# Reshaping a helical minibinder against a DNA methyltransferase domain

Our target was an N6 adenine-specific DNA methyltransferase N-terminal domain-containing protein.

Target sequence: MNHQALSSFIWSVADLLRGDYKQSEYGRVILPFTVLRRLDCVLESTKPAVLAEFEAKSRMGLNPEPFLLRVVGDTKFYNTSPLDLVKLLGDQDHIRQNLYAYIQAFSPAARDIFERFDFYTQVERLAKANLLYLWTTPRWGSSSRN

Starting binder, 73 residues: EISAIEVFKALIKTGDYVFKELSRFREEGHKKHPDDDDDDIEEDKKELKETKEIFNDIIAMLADYDEEEEDDE

Here is the predicted structure of the unmutated complex.
Amino acid sequence: MNHQALSSFIWSVADLLRGDYKQSEYGRVILPFTVLRRLDCVLESTKPAVLAEFEAKSRMGLNPEPFLLRVVGDTKFYNTSPLDLVKLLGDQDHIRQNLYAYIQAFSPAARDIFERFDFYTQVERLAKANLLYLWTTPRWGSSSRN
Amino acid sequence: EISAIEVFKALIKTGDYVFKELSRFREEGHKKHPDDDDDDIEEDKKELKETKEIFNDIIAMLADYDEEEEDDE
């Protein structure tokens, strides 16, 4: 992970949150997004096999989850969304719905992470404050990719 | 290729970095605005610690699940 780019991004976001959030709240807002990006990156190598298996088993009318867990092995982590995180956040008109769908596409173990952070509530609060765009900047996408 | 342990290690490292940077951000903000309420600083430290505990609890839960699968003796 590129620590310089990540640090710059964290400070940018924190500075922009200052008007609408207490500083005590920043970690609960920023950390889930950073975890989300990290998971998207580490799961990239298994994504093609996951998408192929998801399509195949869904077309058969089967619950794909057991088969997907076998595809990714003992990691227990996968995402069935055809979009990568950068692309879904670049669609500014649909960020909220795309992000909800992306989170729901995670395997259960990964979804549990975001439920524990109360992530959906954080997304709604950011949307109401017109701050969801923070995650659409080229800076976040570029800095987190590597 | 990527094991659950590798994912957990990456998440722990990320979380530690985020928590470190937010602590520094708060300290820098206090220096710029020293008339800010000192209660806010202590509240920030408490909330950051609690968030870190939540994150570490999640990681420990997931690591226990992975360890159970590796060691079925």

The binder laid two helices across a mostly helical site. Its first helix ran past target I10, W11, Y26, L31, T34, V35 and R38, while its second reached from target S24 and R28 to I113, R116, F117 and the loop residue F77.

All structures and outcomes here are model predictions, and experiments might tell a different story.

## Round 1: F25→W

We began with F25→W in the first helix, where the phenylalanine lay against target W11, A14, D15, R18 and Y26. The substitution was predicted to be tolerated, and the starting design stayed. Tryptophan kept those neighbours, reached target Q23 and hydrogen-bonded to D15, but contacts on the binder's second helix slipped, perhaps cancelling the gain.

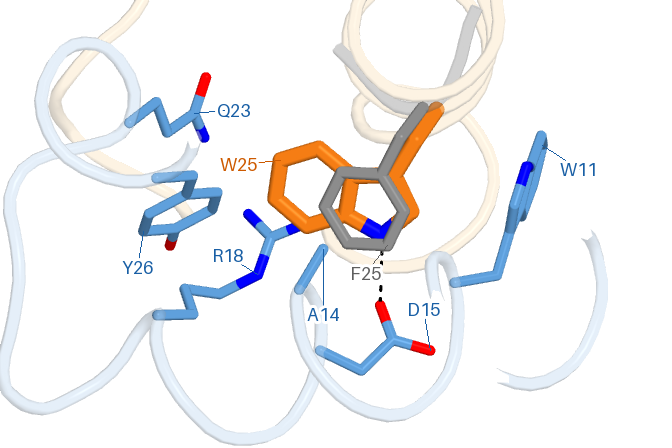
F25→W beside target W11, A14, D15 and Y26, with the old side chain gray, the new one orange and target residues blue. In every panel, a dashed line is a polar contact in that particular model; the text goes by what most predictions agree on, which may be fewer bonds.

## Round 2: L11→M and E28→D

Binder L11 touched target V35, R38 and L39, and binder E28 rested on target W11. Together, L11→M and E28→D scored level with the starting design and were not kept. Methionine retained only target V35, while aspartate still met W11, suggesting some latitude at both positions.

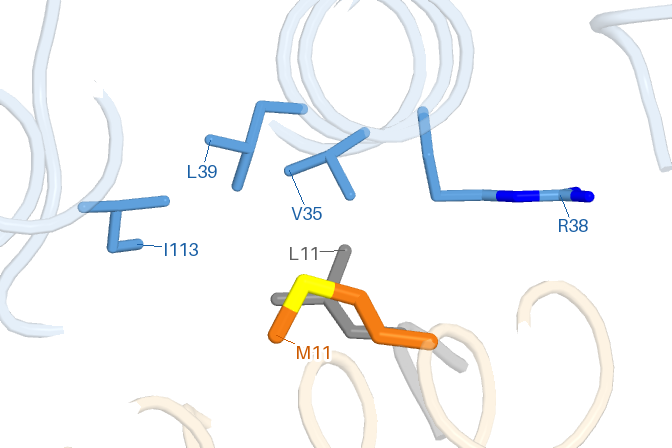
L11→M with target V35, R38 and L39.

## Round 3: E21→P

Next came E21→P, at a glutamate that hydrogen-bonded to target S7 and W11 and leaned on I10. It was predicted to be severely damaging, and the model could no longer place the binder with confidence. Proline lacks the backbone NH that a helix needs, so it probably distorted the first helix.

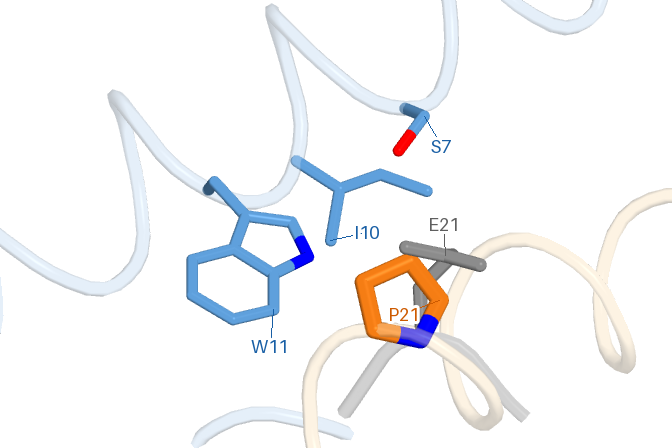
E21→P laid onto the earlier pose, near target S7, I10 and W11.

## Round 4: E47→D and Y65→D

In the second helix, E47 touched target S24, while Y65 had no steady partner. The predicted effect of E47→D with Y65→D was neutral, so neither was kept. Binder D47 formed a salt bridge with target R28, and D65 stayed unengaged. Binder T51 lost its packing against that same arginine, so one contact may simply have replaced another.

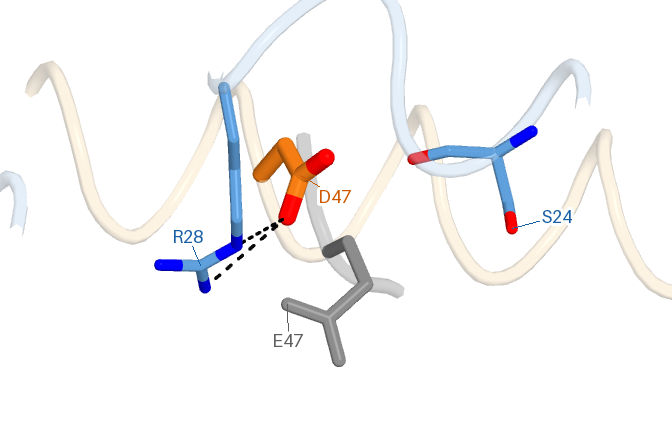
E47→D with target S24 and R28, the old binder laid onto the new pose.

## Round 5: L22→R

L22→R replaced a first-helix leucine nestled against target I10 and Y26. The variant scored far below the starting design and had no reliable pose. The likely reason is that a long, charged side chain is costly to bury among hydrophobic neighbours.

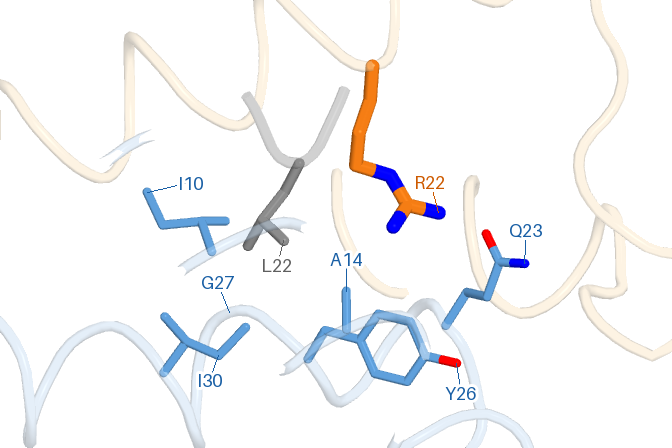
L22→R laid onto the earlier pose, among target I10, Y26, G27 and I30.

## Round 6: T51→V

Binder T51, in the second helix, lay against target R28 and hydrogen-bonded to it. T51→V was predicted to be tolerated, leaving the starting design in place. Valine has threonine's shape without its hydroxyl, and it only grazed target L31. Apparently that hydrogen bond was dispensable.

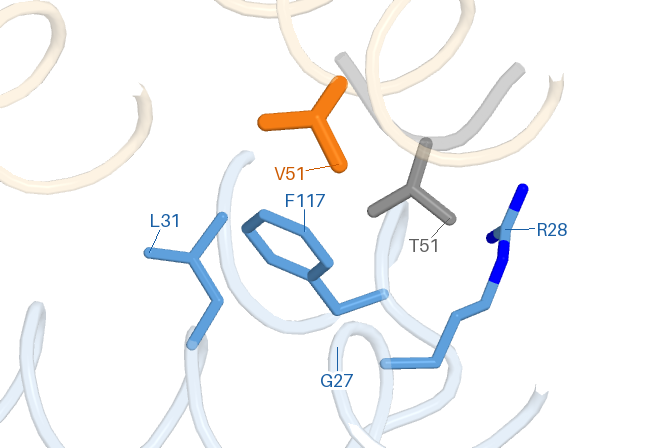
T51→V near target R28 and L31.

## Round 7: E28→K and D44→T

Binder E28 sat on target W11, while binder D44 touched target Q23 and S24, hydrogen-bonding to the serine's backbone. E28→K with D44→T performed much like the starting design in silico and was set aside. Lysine still met target W11, and threonine kept S24 without the hydrogen bond. Neither position seemed to need its negative charge.

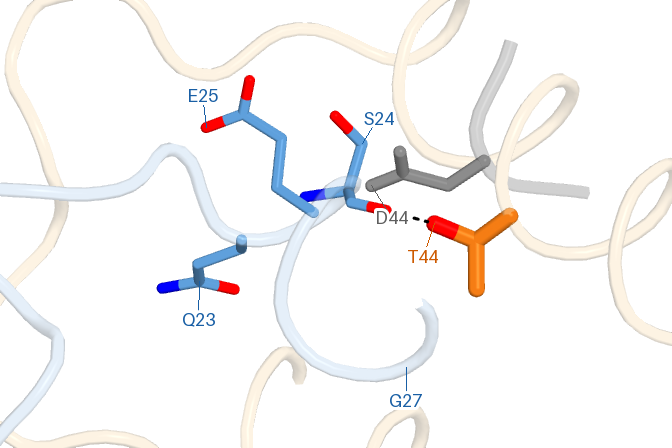
D44→T near target Q23 and S24, the old binder laid onto the new pose.

## Round 8: L11→Y and T14→Q

L11→Y and T14→Q enlarged neighbouring first-helix residues, the leucine on target V35, R38 and L39 and the threonine on target T34. The predicted effect was negative, and the binder's placement became uncertain. Crowding against the target helix is a plausible cause, though we could not tell which substitution was responsible.

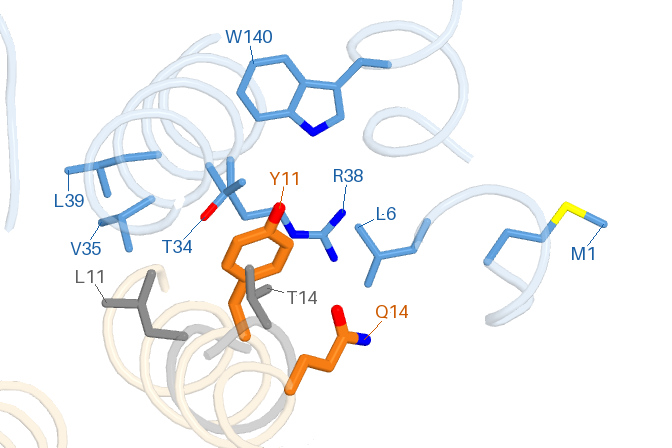
L11→Y and T14→Q with target T34, V35, R38 and L39.

## Round 9: D66→S

D66→S removed a charge from the far end of the second helix, where the aspartate had no lasting target contact. It outperformed the starting design in silico and became the best design so far. Serine just brushed target K76, while binder E43 gained a hydrogen bond to target S24 and binder I54 reached target F117. Less repulsion from target D74 may have helped, but the local contacts hardly explain the gain.

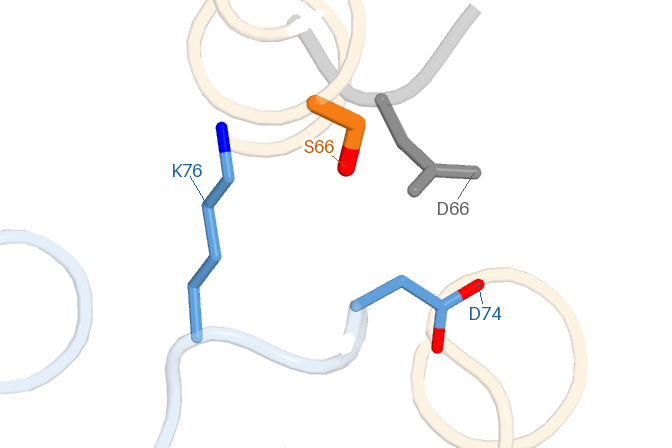
D66→S near target D74 and K76.

## Round 10: E1→Q and F25→M

On that background came E1→Q, at the binder's unengaged tip, and F25→M, at the ring facing target W11, A14, D15, R18 and Y26. The pair was predicted to be advantageous and was carried forward. Methionine packed against target I10, W11, A14 and Y26, and its backbone hydrogen-bonded to Q23. Its flexibility may have allowed a closer fit. Binder Q1 still had no steady partner, but the lost charge could also have contributed.

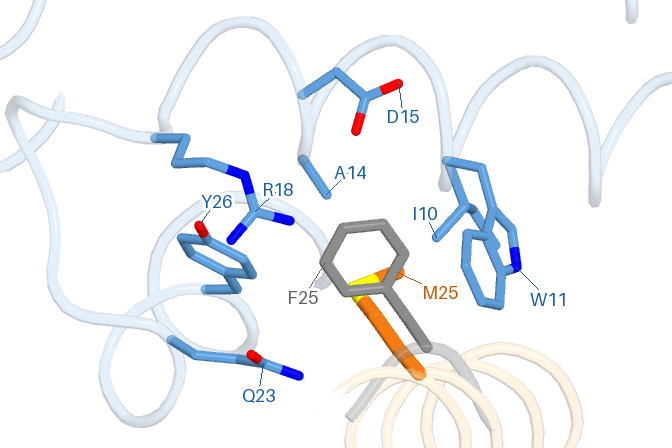
F25→M among target I10, W11, A14, Q23 and Y26.

## Round 11: K13→A and T14→D

In the first helix, K13 had no steady contact and T14 touched target T34. With K13→A and T14→D, the predicted effect was strongly positive, giving a new best design so far. Aspartate kept target T34, added L6 and formed a salt bridge with R38. Alanine remained unengaged, while the binder's N-terminal end gained contacts with target T46, T75 and K76.

Why might this have worked? A short acidic side chain complements the arginine, and removing the adjacent lysine may have eased repulsion. The two substitutions were never tested apart, so they share the credit.

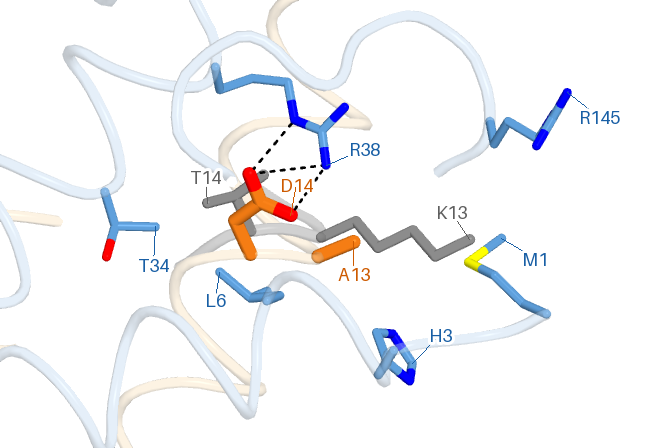
T14→D and K13→A with target L6, T34 and R38.

## Round 12: E50→D and D57→Y

By now binder E50 formed a salt bridge with target R28, and binder D57 grazed target R116. E50→D with D57→Y scored below the best design so far and was dropped. Neither new residue held a steady contact. Aspartate was probably too short to reach target R28 from here, and tyrosine removed a negative charge near another arginine.

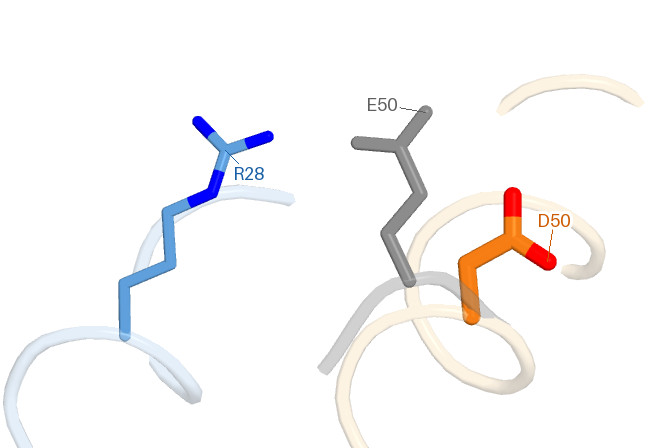
E50→D with target R28.

## Round 13: I2→K and M61→S

Binder I2, in the N-terminal loop, touched target V42 and bonded through its backbone to T75. In the second helix, M61 covered target D112, I113 and R116. I2→K with M61→S underperformed the best design so far in silico. Lysine preserved the isoleucine's contacts, whereas serine offered only a hydrogen bond to target R116. The lost methionine packing was the likelier cause, though it was not isolated.

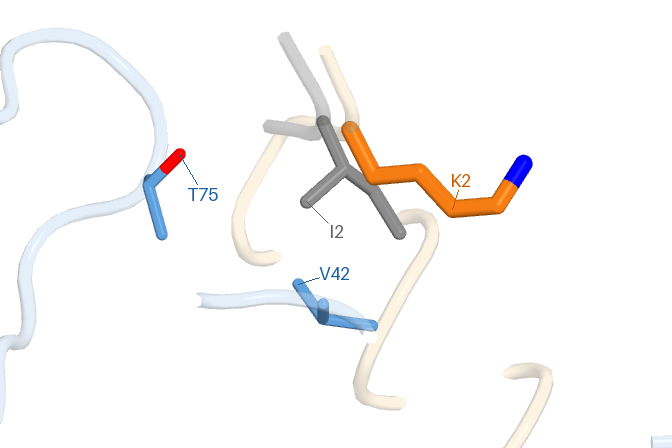
I2→K with target V42 and T75.

## Round 14: E43→R and Y65→W

Binder E43 formed a salt bridge with target K22 and a hydrogen bond to S24. Binder Y65 had by now settled against target K76, F77 and A109, hydrogen-bonding to the lysine's backbone. E43→R with Y65→W was predicted to be damaging. Arginine put a positive charge beside target K22, and tryptophan kept the packing but lost the hydrogen bond. Either could account for the decline.

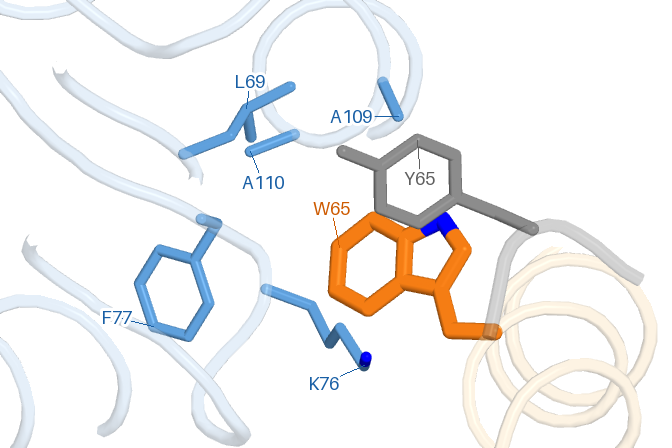
Y65→W against target K76, F77 and A109.

## Round 15: Y17→V and E47→Q

Binder Y17 spanned target H3, L6, S7 and I10, while binder E47 touched target S24 and paired with R28. The variant carrying Y17→V and E47→Q scored below the best design so far. Valine reached only target H3 and L6, and neutral glutamine scarcely met R28. Reduced coverage and the missing salt bridge may both have mattered.

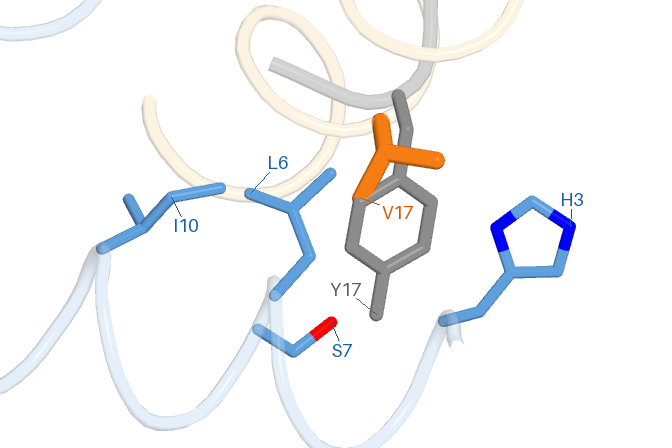
Y17→V beside target H3, L6, S7 and I10.

## Round 16: I58→T and M61→S

I58→T and M61→S altered adjacent turns of the second helix, where isoleucine touched target I113, R116 and F117, and methionine touched target D112, I113 and R116. The predicted effect was negative. Threonine kept the same neighbours, but serine made only glancing contact with target R116. Both variants containing M61→S had now declined, suggesting that this patch prefers larger, nonpolar side chains.

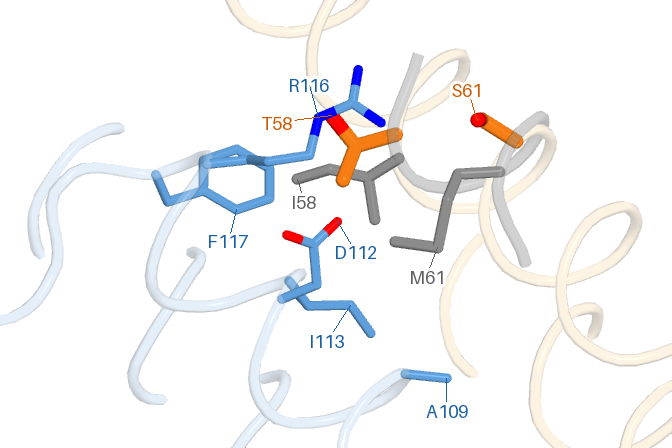
I58→T and M61→S facing target D112, I113, R116 and F117.

## Round 17: E43→R and F55→Y

E43→R again replaced the partner of target K22 and S24, this time alongside F55→Y, at a second-helix ring resting on target L31. The pair underperformed in silico and was not kept. Arginine found no steady partner, while tyrosine touched target L31, V35 and F117. The lost salt bridge, shared with round 14, was the natural suspect, although a hydroxyl in hydrophobic surroundings could also have been costly.

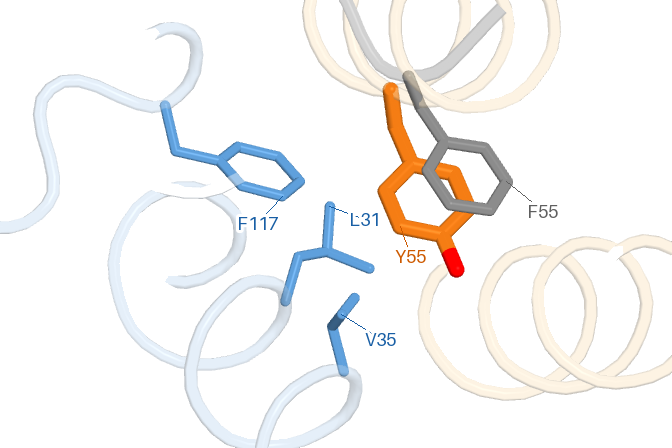
F55→Y with target L31, V35 and F117.

## Round 18: V18→Y

Binder V18 sat midway along the first helix, surrounded by target I10, I30, L31 and T34. V18→Y was predicted to be highly damaging. Tyrosine retained only target I10 and I30, and the binder shifted, with its L11 leaving target V35 and its D14 leaving target T34. The ring was probably too large for a pocket that valine fitted.

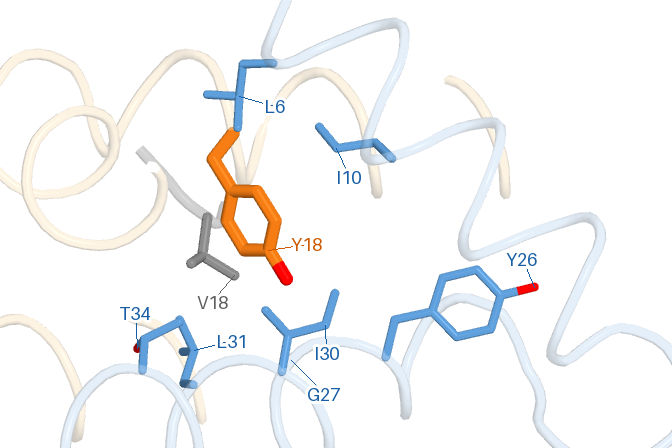
V18→Y among target I10, I30, L31 and T34.

## Round 19: L11→I and E28→K

Binder L11 now touched target V35 and R38, and binder E28 only skimmed target W11. L11→I with E28→K was predicted to be tolerated, and the best design so far stood. Isoleucine met target V35 and L39, while lysine remained marginal. Position 11 again seemed to accept a medium-sized hydrophobic residue.

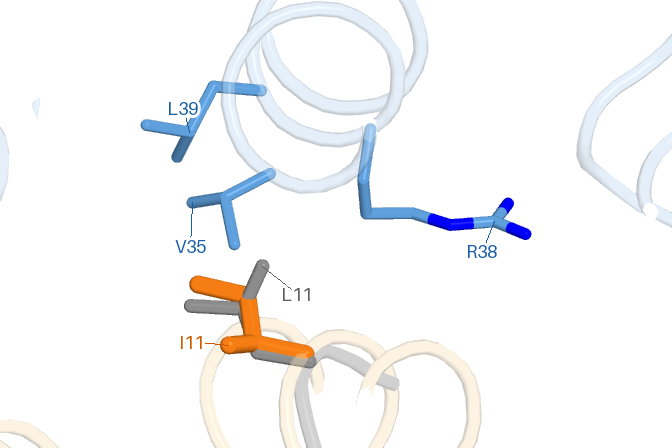
L11→I with target V35, R38 and L39.

## The resulting design

The overall best came from round 11 and carried E1→Q, K13→A, T14→D, F25→M and D66→S. It scored far above the start, with a confidently predicted interface.

Final binder: QISAIEVFKALIADGDYVFKELSRMREEGHKKHPDDDDDDIEEDKKELKETKEIFNDIIAMLADYSEEEEDDE

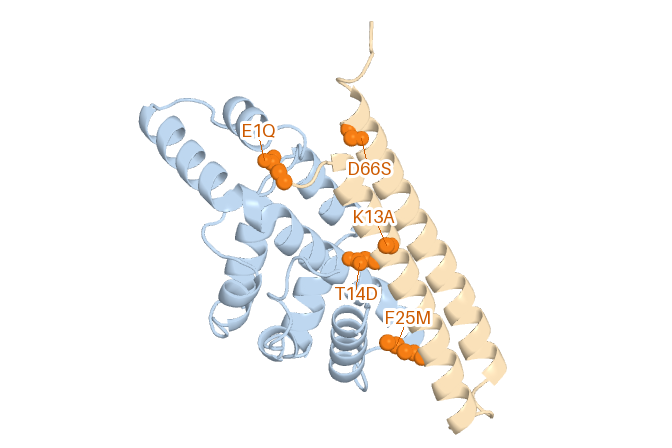
The final complex, with the target pale blue, the binder pale orange and the substituted side chains as orange spheres.

## What this target wants

The predictions favored a closely fitted hydrophobic face on the first helix, with compact V18 between target I10 and L31, and nonpolar L22 against target Y26. Around these, they favored a broad ring at binder position 17, a medium aliphatic residue at 11 and methionine at 25. On the second helix, nonpolar I58 and M61 covered the patch around target I113.

They also favored acids able to reach the target's basic residues: binder D14 for target R38, E43 for K22, and E47 and E50 for R28. Apart from V18 and L22, these preferences rest on paired substitutions and are less certain. Binder positions 28, 44 and 51 appeared permissive.

The clearest things to avoid, according to the model, were proline within the first helix, arginine at binder position 22 and a bulky ring at 18. More tentatively, it disfavored a positive charge at 43, a small polar residue at 61 and enlarging 11 and 14 together.